# Single replacements in a minibinder against GrpE

The target was the nucleotide exchange factor GrpE from Actinomycetes, in a sequence that may represent just one domain.

Target sequence: MIAKAAAWWRQMRRGRGETPPDPERDLLVAAMIDIGDRLRDRDPALWKRLNRHLGEVGVECVIVDGQPYDERLHDAVGREPTADPDLQKTVASTERAGYVDRGRVLRLPEVMVFRTEGIGDDG

Starting design, a 69-residue minibinder: MDLRERYAGESPVEFRFALIRMLRALGSDEETPELRARREELIARFAQPGYRLTDEDRAAAQEVVEALQ

Predicted structure:
């Protein structure tokens, strides 16, 4: 694969010699994340345990409820109306956890974002 | 499981979104068509922007969760 956009990825640190490709590990990580998505709401204790194991090998789970929305770091999948100006443009809920593998973003967290509706929104 | 206890301390909005995610996660090939229809109707109802859960909604969700566990 040739990636003209790879300049951004190289700035995130990765020379080819730092972490050799390991497609089998990458498949296992992806499988654990997929299973974790199904566990999160059914068995949160087991999901936390799964994420602890992922963290031990450098895969970090990203939950951002209550944080300011940042379009560089969060994938907004919907909006939730609010009349509370203190909540405007904050994360109402992380609908799907983000994951970062040793500095490489596997996916951004998918979030619902608080927005005022029918009230002036200056930005 | 008692949903109020599981999500104690969550804001009403956080609770509503957590409940939607739980209802989606409970779907399986083993659920009856009637139970699936009830579960999917609750999901669609609760997902409406700004929706406020009633006590009846919480009881209905509790019934579905118990039937699918």
């Amino acid at each position: 694969m040739i990636a003209k956009a790879a300049a951004w990825w190289r700035q995130m640190r990765r020379g080819r010699g730092e972490t050799p490709p390991d497609p089998e590990r990458d498949l296992l990580v992806a499988a654990m994340i997929d299973i974790g998505d199904r566990l999160r709401d059914r068995d949160p204790a087991l999901w936390k345990r799964l994420n602890r194991h992922l963290g031990e090998v450098g895969v970090e789970c990203v939950i951002v409820d209550g944080q300011p929305y940042d379009e560089r770091l969060h994938d907004a999948v919907g909006r939730e109306p609010t009349a509370d100006p203190d909540l405007q443009k904050t994360v109402a809920s992380t609908e799907r956890a983000g994951y970062v593998d040793r500095g490489r973003v596997l996916r951004l967290p998918e979030v619902m974002v608080f927005r005022t509706e029918g009230i002036g929104d200056d930005g | 499981m008692d949903l109020r206890e599981r999500y104690a301390g969550e804001s009403p909005v956080e609770f509503r979104f957590a409940l939607i995610r739980m209802l989606r996660a409970l779907g399986s090939d083993e659920e009856t068509p009637e139970l699936r229809a009830r579960r999917e109707e609750l999901i669609a109802r609760f997902a409406q922007p700004g929706y406020r859960l009633t006590d009846e909604d919480r009881a209905a969700a509790q019934e579905v969760v118990e039937a699918l566990q």

Every structure and binding effect described here was predicted by computation, not measured.

The starting design met the target mainly through its second helix. Binder Val13 and Phe17 lay against a largely strand-built surface formed by target Glu80, Ser93, Glu95, Met112 and Phe114, and binder Arg16 made a salt bridge to Glu80. Binder Arg21 spanned the gap between that surface and a target helix, where binder Met22, Ala25 and Leu26 touched target Asp41 or Arg42. On the flanks, binder Arg6 reached target Asp41 and Pro44, while the binder loop carrying Pro49 and Gly50 met target Pro81 and Glu80.

## 1. p.Glu14Ala

When the binder took on p.Glu14Ala, the result was an improvement in predicted binding. Glu14, in the second helix, had sat near the similarly negative target Asp65, whereas alanine made no lasting contact. Relief of that repulsion probably explained the gain. This mutant became the current lead.

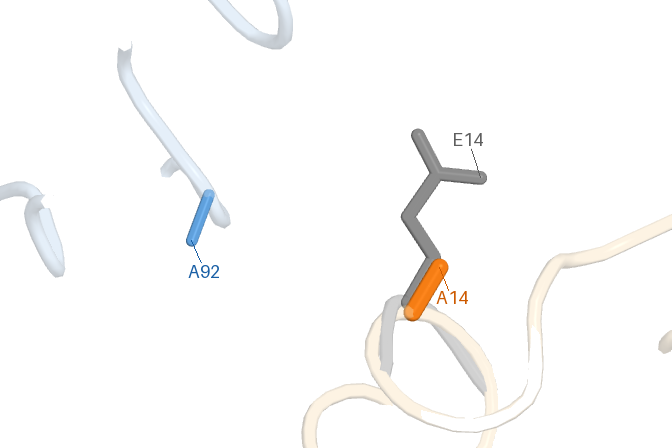
The p.Glu14Ala site beside target Ala92, with the old side chain in gray, the new one in orange and the target in blue. Here and below, any dashes link polar atoms that lie close in one sampled model; a bond that most other predictions lack is treated as absent in the text.

## 2. p.Ala25Asp

A quick pass on p.Ala25Asp suggested that it badly hurt predicted binding. Ala25, in the second helix, had rested against target Arg42. Aspartate leaned on target Arg38 and made a backbone hydrogen bond to Arg42, and binder Tyr7 gained a hydrogen bond to target Asp41. These contacts did not explain the loss, though a carboxylate may be costly so near the acidic Asp41. Alanine stayed.

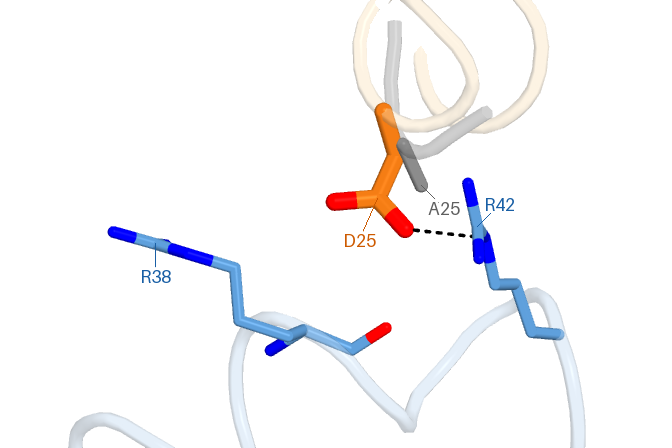
The p.Ala25Asp site with target Arg38 and Arg42.

## 3. p.Val13Leu

Within the binding helix, p.Val13Leu strongly disfavored modelled binding. Leucine touched target Glu80 and Phe114 just as valine had, and binder Phe17 added a contact with target Ala92. No lost contact accounted for the drop, but the longer side chain may have fitted less comfortably against the strands. The replacement was dropped.

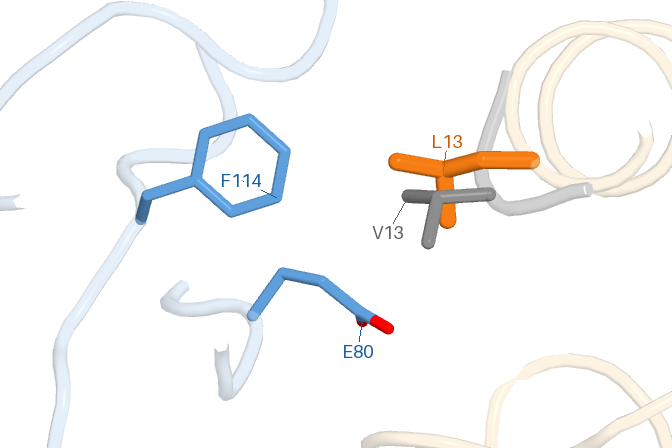
The p.Val13Leu site with target Glu80 and Phe114.

## 4. p.Ser11Thr

Where p.Ser11Thr was made, the binder's predicted affinity climbed. Neither residue kept any contact with the target from this loop position, so the interface offered no explanation. Threonine's branched side chain might have steadied the loop leading into the second helix. The replacement joined p.Glu14Ala in the current lead.

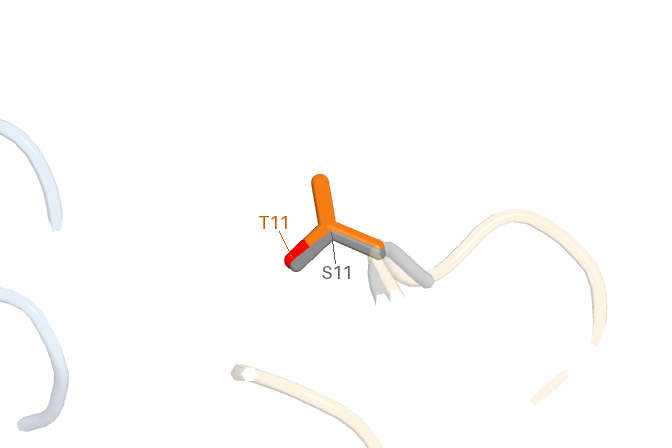
The p.Ser11Thr site, with no target residue near enough to draw.

## 5. p.Arg16Tyr

The computed effect of p.Arg16Tyr on binding, judged against the current lead, was a large reduction. Arg16 had paired with target Glu80 from the second helix, and the mutant could not be placed reliably on the target. Tyrosine has no positive charge to sustain that salt bridge, which was the likely cause. Arginine was retained.

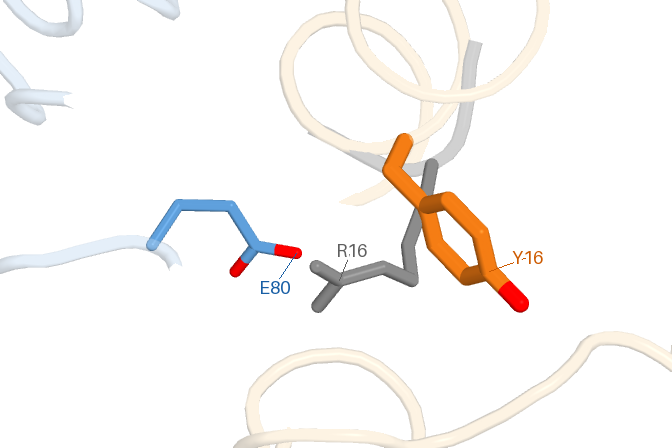
The p.Arg16Tyr mutant laid onto the earlier design's pose, with target Glu80.

## 6. p.Gly50Lys

Giving the binder p.Gly50Lys resulted in a large loss of predicted binding. Lysine preserved the loop's backbone hydrogen bond to target Glu80, touched target Pro81 and Glu117, and formed a salt bridge with the latter. The added contacts therefore gave no account of the outcome. Glycine permits backbone angles that other residues resist, and this loop may have needed them. The lead was unchanged.

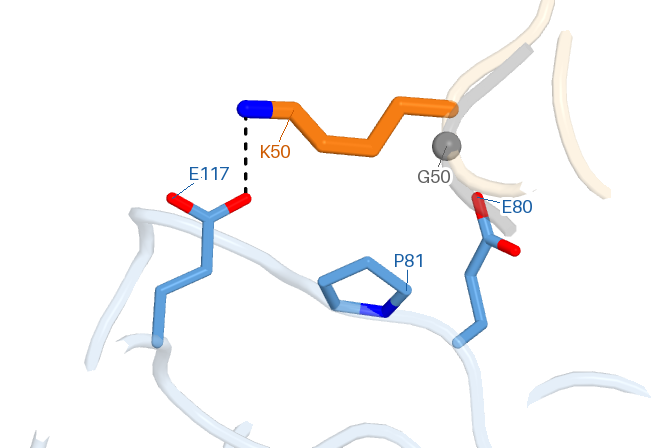
The p.Gly50Lys site with target Glu80, Pro81 and Glu117.

## 7. p.Ala25Glu

On a quick pass, p.Ala25Glu seemed to hurt modelled binding severely. Alanine had sat against target Arg42, but with glutamate no dependable arrangement of the complex emerged. Together with the aspartate mutant, this suggested that a larger, acidic side chain suited the spot poorly despite the nearby target arginines. The mutant was set aside.

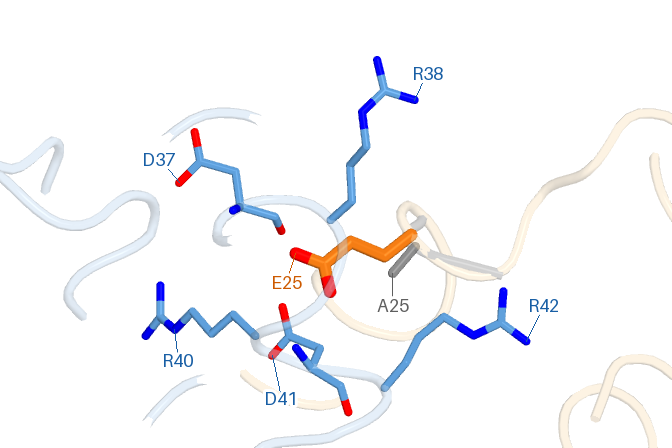
The p.Ala25Glu mutant laid onto the earlier design's pose, with target Asp37, Arg38, Arg40, Asp41 and Arg42.

## 8. p.Pro49Arg

In the binder's contact loop, p.Pro49Arg heavily disfavored predicted binding. Pro49 had nestled against target Pro81, while the mutant's position on the target was uncertain. Exchanging a rigid ring for a long, flexible side chain plausibly disturbed both that contact and the loop's shape. Proline remained.

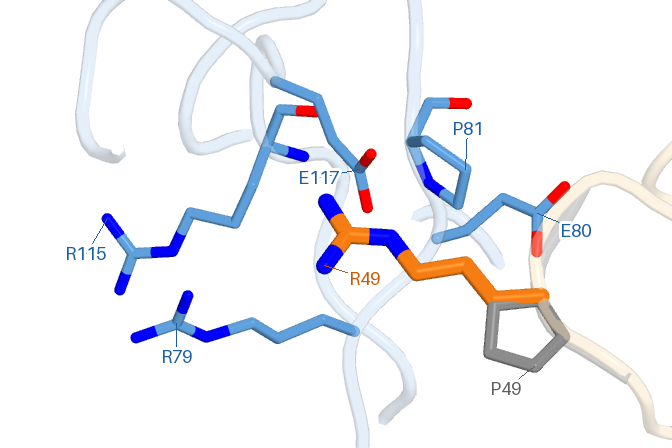
The p.Pro49Arg mutant laid onto the earlier design's pose, with target Arg79, Glu80, Pro81, Arg115 and Glu117.

## 9. p.Gly50Tyr

Where p.Gly50Tyr was made, expected affinity fell steeply. Tyrosine lay against target Pro81, but the backbone hydrogen bond to target Glu80 disappeared. Elsewhere, binder Arg6 gained a hydrogen bond to the backbone of target Arg42, and binder Ala25 traded its packing against Arg42 for a backbone hydrogen bond. Because lysine had kept the Glu80 bond and also fared badly, a need for glycine's small size or flexibility was the better inference. Glycine was kept.

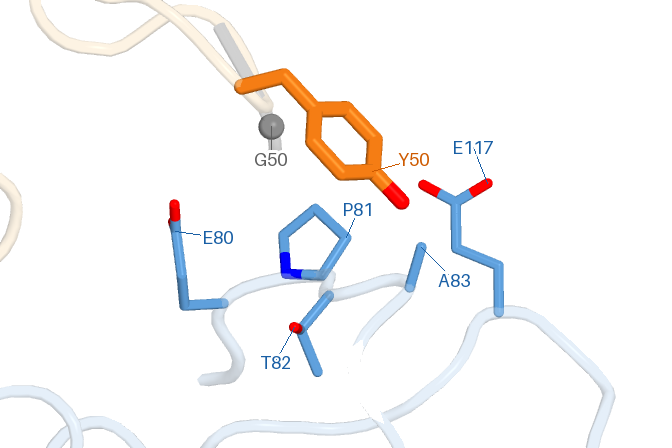
The p.Gly50Tyr site with target Glu80, Pro81, Thr82, Ala83 and Glu117.

## 10. p.Pro49Lys

Against the current lead, the effect of p.Pro49Lys was a large reduction in computed binding. Lysine still touched target Pro81, so the contacts alone did not explain it. As with arginine, the loop may have missed proline's constraint on the backbone. The replacement was not carried forward.

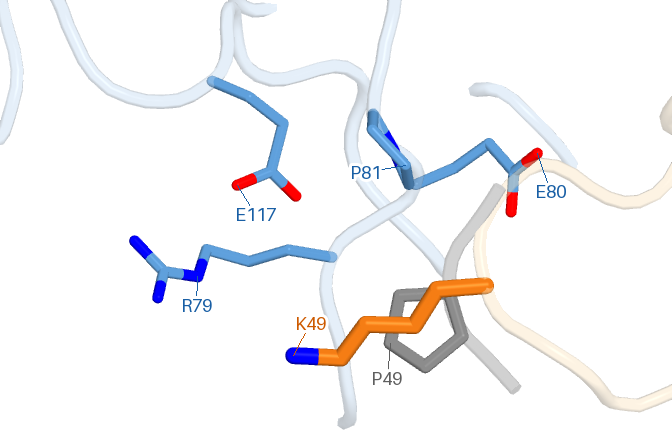
The p.Pro49Lys site with target Arg79, Glu80, Pro81 and Glu117.

## 11. p.Met22Leu

When the binder took on p.Met22Leu, predicted binding improved. In the current lead, Met22 of the second helix had contacted target Asp41 and Arg42, and leucine retained only Asp41. The gain thus came without any added contact. Leucine favors helices and has fewer rotatable bonds than methionine, so it may have settled into place at less cost. This mutant became the current lead.

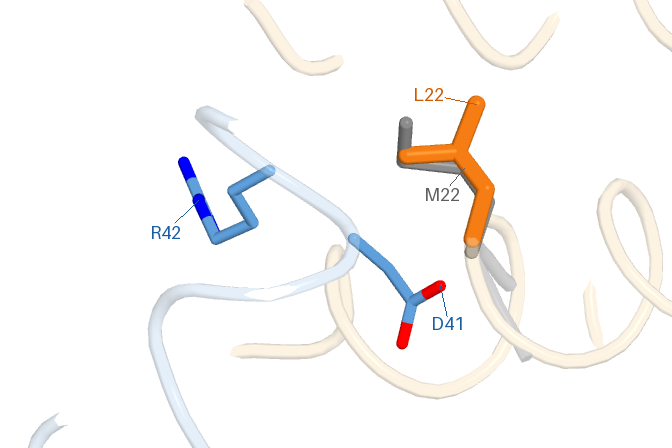
The p.Met22Leu site with target Asp41 and Arg42.

## 12. p.Pro49Val

A quick look at p.Pro49Val pointed to much weaker predicted binding. Valine maintained the contact with target Pro81, as lysine had. Since a compact, uncharged residue also fared poorly, positive charge could not explain all the losses here, and proline's hold on the loop shape looked more likely. Proline stayed in the lead.

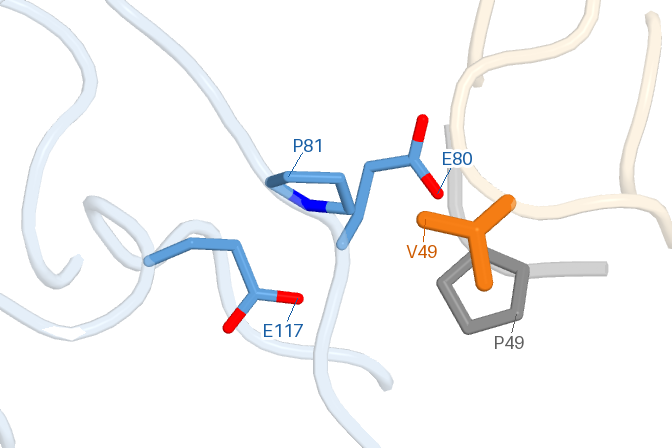
The p.Pro49Val site with target Glu80, Pro81 and Glu117.

## 13. p.Arg6Phe

At the first helix's point of contact, p.Arg6Phe disfavored modelled binding. Phenylalanine still rested on target Pro44 but lacked arginine's hydrogen bond to the backbone of target Asp41. Binder Phe17 and Leu22 gained contacts with target Glu95 and Arg42, respectively, while binder Arg21 lost its packing against target Arg40. The missing hydrogen bond was a plausible cause, and Arg6 was retained.

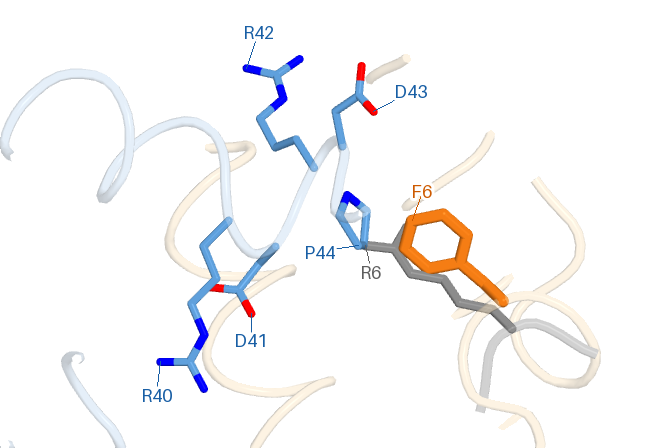
The p.Arg6Phe site with target Arg40, Asp41, Arg42, Asp43 and Pro44.

## 14. p.Arg16His

With p.Arg16His in place, computed affinity dropped sharply. The mutant gave no trustworthy binding geometry. Histidine is shorter than arginine and mostly neutral at physiological pH, so, like tyrosine, it probably could not replace the salt bridge to target Glu80. The current lead stood.

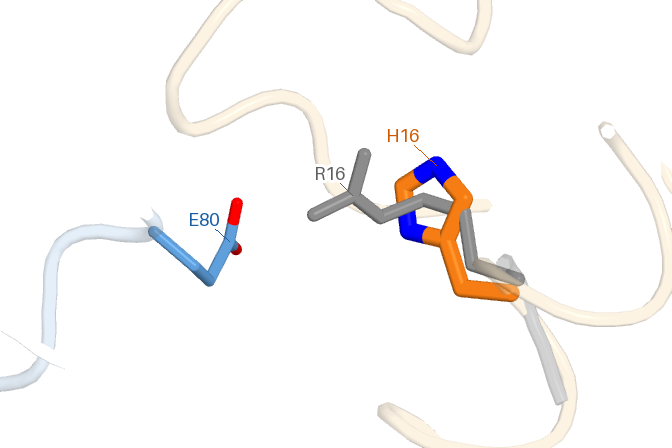
The p.Arg16His mutant laid onto the earlier design's pose, with target Glu80.

## 15. p.Arg21Tyr

The predicted effect of p.Arg21Tyr, relative to the current lead, was a large reduction in binding. From the second helix, Arg21 had formed salt bridges with target Asp41 and Glu95 and a hydrogen bond to target Ser93, while lying against the like-charged target Arg40. The mutant could not be positioned with confidence. Losing the salt bridges presumably outweighed any relief from repulsion, and arginine stayed.

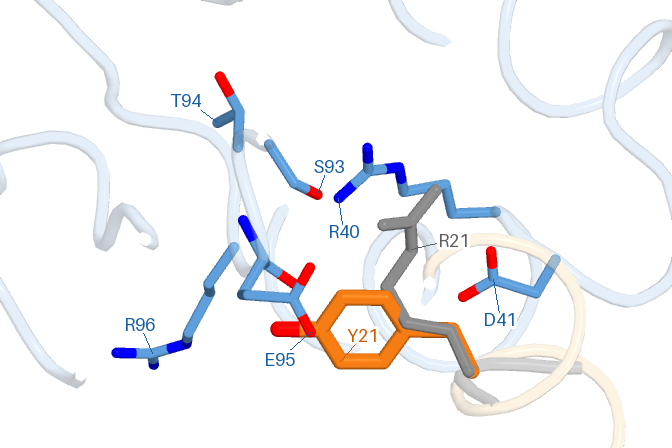
The p.Arg21Tyr mutant laid onto the earlier design's pose, with target Arg40, Asp41, Ser93, Thr94, Glu95 and Arg96.

## 16. p.Leu22Glu

Giving the binder p.Leu22Glu brought a large loss of expected binding. Leucine had lain against target Asp41, whereas glutamate left the binding mode unresolved. A negative charge beside that aspartate was probably repelled, a problem that neither methionine nor leucine posed. Leucine was kept.

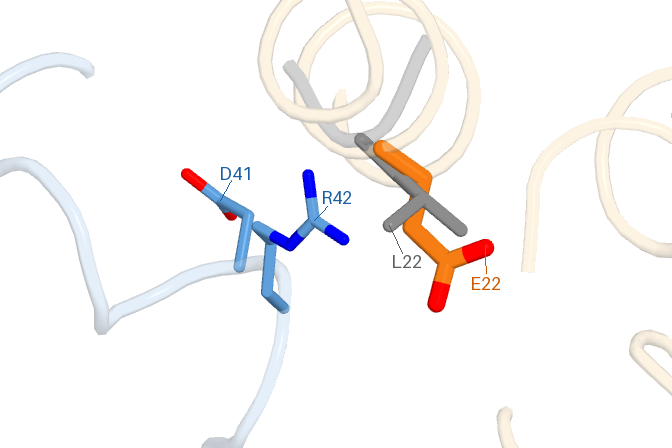
The p.Leu22Glu mutant laid onto the earlier design's pose, with target Asp41 and Arg42.

## 17. p.Val13Met

On a quick pass, p.Val13Met seemed to hurt predicted binding. Methionine kept valine's contact with target Phe114 but lost that with Glu80, and binder Phe17 again picked up target Ala92. Leucine had produced the same Phe17 contact, hinting that longer side chains here altered how the helix sat. Valine remained.

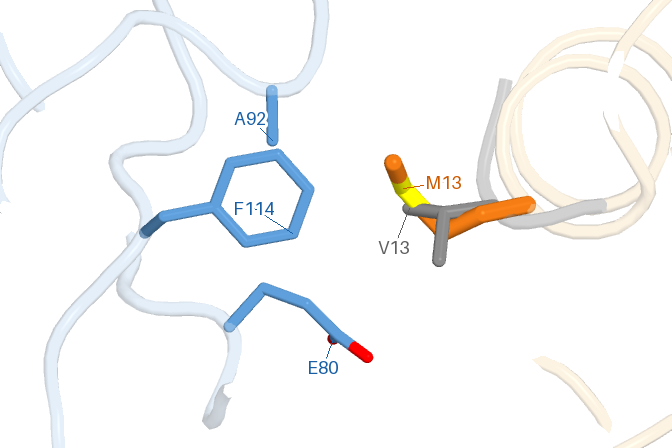
The p.Val13Met site with target Glu80, Ala92 and Phe114.

## 18. p.Arg21His

Within the binding helix, p.Arg21His strongly disfavored computed binding. As with tyrosine, no convincing placement on the target was found. A short, largely uncharged ring was unlikely to link target Asp41, Ser93 and Glu95 as arginine had. The mutant was discarded.

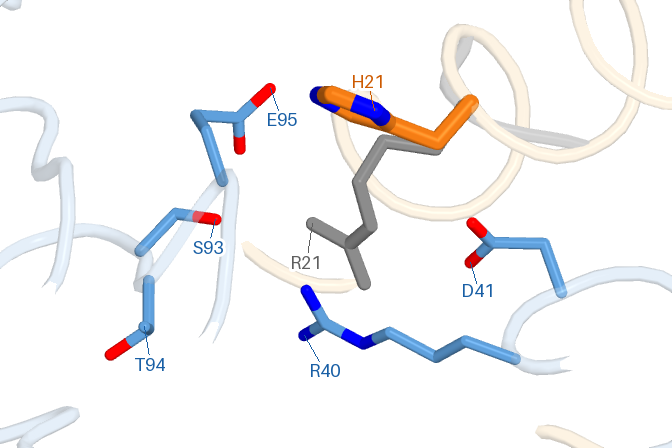
The p.Arg21His mutant laid onto the earlier design's pose, with target Arg40, Asp41, Ser93, Thr94 and Glu95.

## 19. p.Gln62Arg

Where p.Gln62Arg was made, predicted affinity declined. This position in the fourth helix had no persistent target contact before or after, although binder Phe17 gained one with target Glu95. The contacts left the loss unexplained, and glutamine was retained.

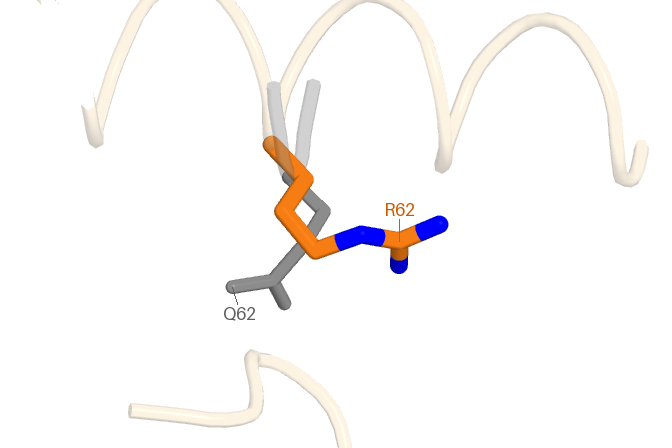
The p.Gln62Arg site, with no target residue near enough to draw.

## The final design

The best design carried p.Ser11Thr + p.Glu14Ala + p.Met22Leu. Its predicted binding was far better than that of the starting design, and its interface was modelled with confidence.

Final sequence: MDLRERYAGETPVAFRFALIRLLRALGSDEETPELRARREELIARFAQPGYRLTDEDRAAAQEVVEALQ

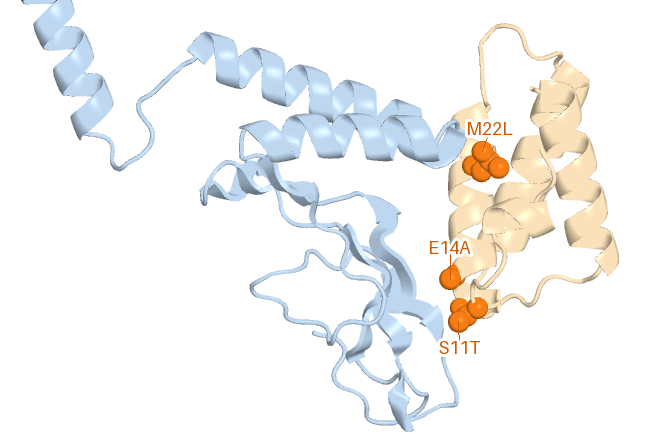
The whole final complex, with the target in pale blue, the binder in pale orange and the side chains changed by p.Ser11Thr + p.Glu14Ala + p.Met22Leu as orange spheres.

## What this target wants from a binder

The predictions favored a helix presenting long, positive side chains to the target's acidic residues, with binder Arg16 reaching target Glu80 and binder Arg21 linking target Asp41, Ser93 and Glu95. They also preferred arginine to phenylalanine at binder position 6, where it bonded to the target backbone.

Around these anchors, the models favored modest nonpolar side chains on the binder: valine at 13 against target Glu80 and Phe114, leucine at 22 against target Asp41, and alanine at 25 beside target Arg42. Binder Phe17 and Leu26 supplied further packing but were never varied. In the loop facing target Glu80 and Pro81, binder Pro49 and Gly50 outperformed every alternative tried, probably by preserving its shape. Away from direct contact, threonine was preferred at binder position 11 and alanine at 14.

The predictions argued against acidic residues at binder positions 14, 22 and 25, longer side chains at 13, rings in place of the interface arginines, and arginine at 62. Added contacts were a poor guide on their own, since none of the retained replacements created one. What the models rewarded was removing a like-charge pairing and making conservative changes while the salt bridges and contact loop stayed intact.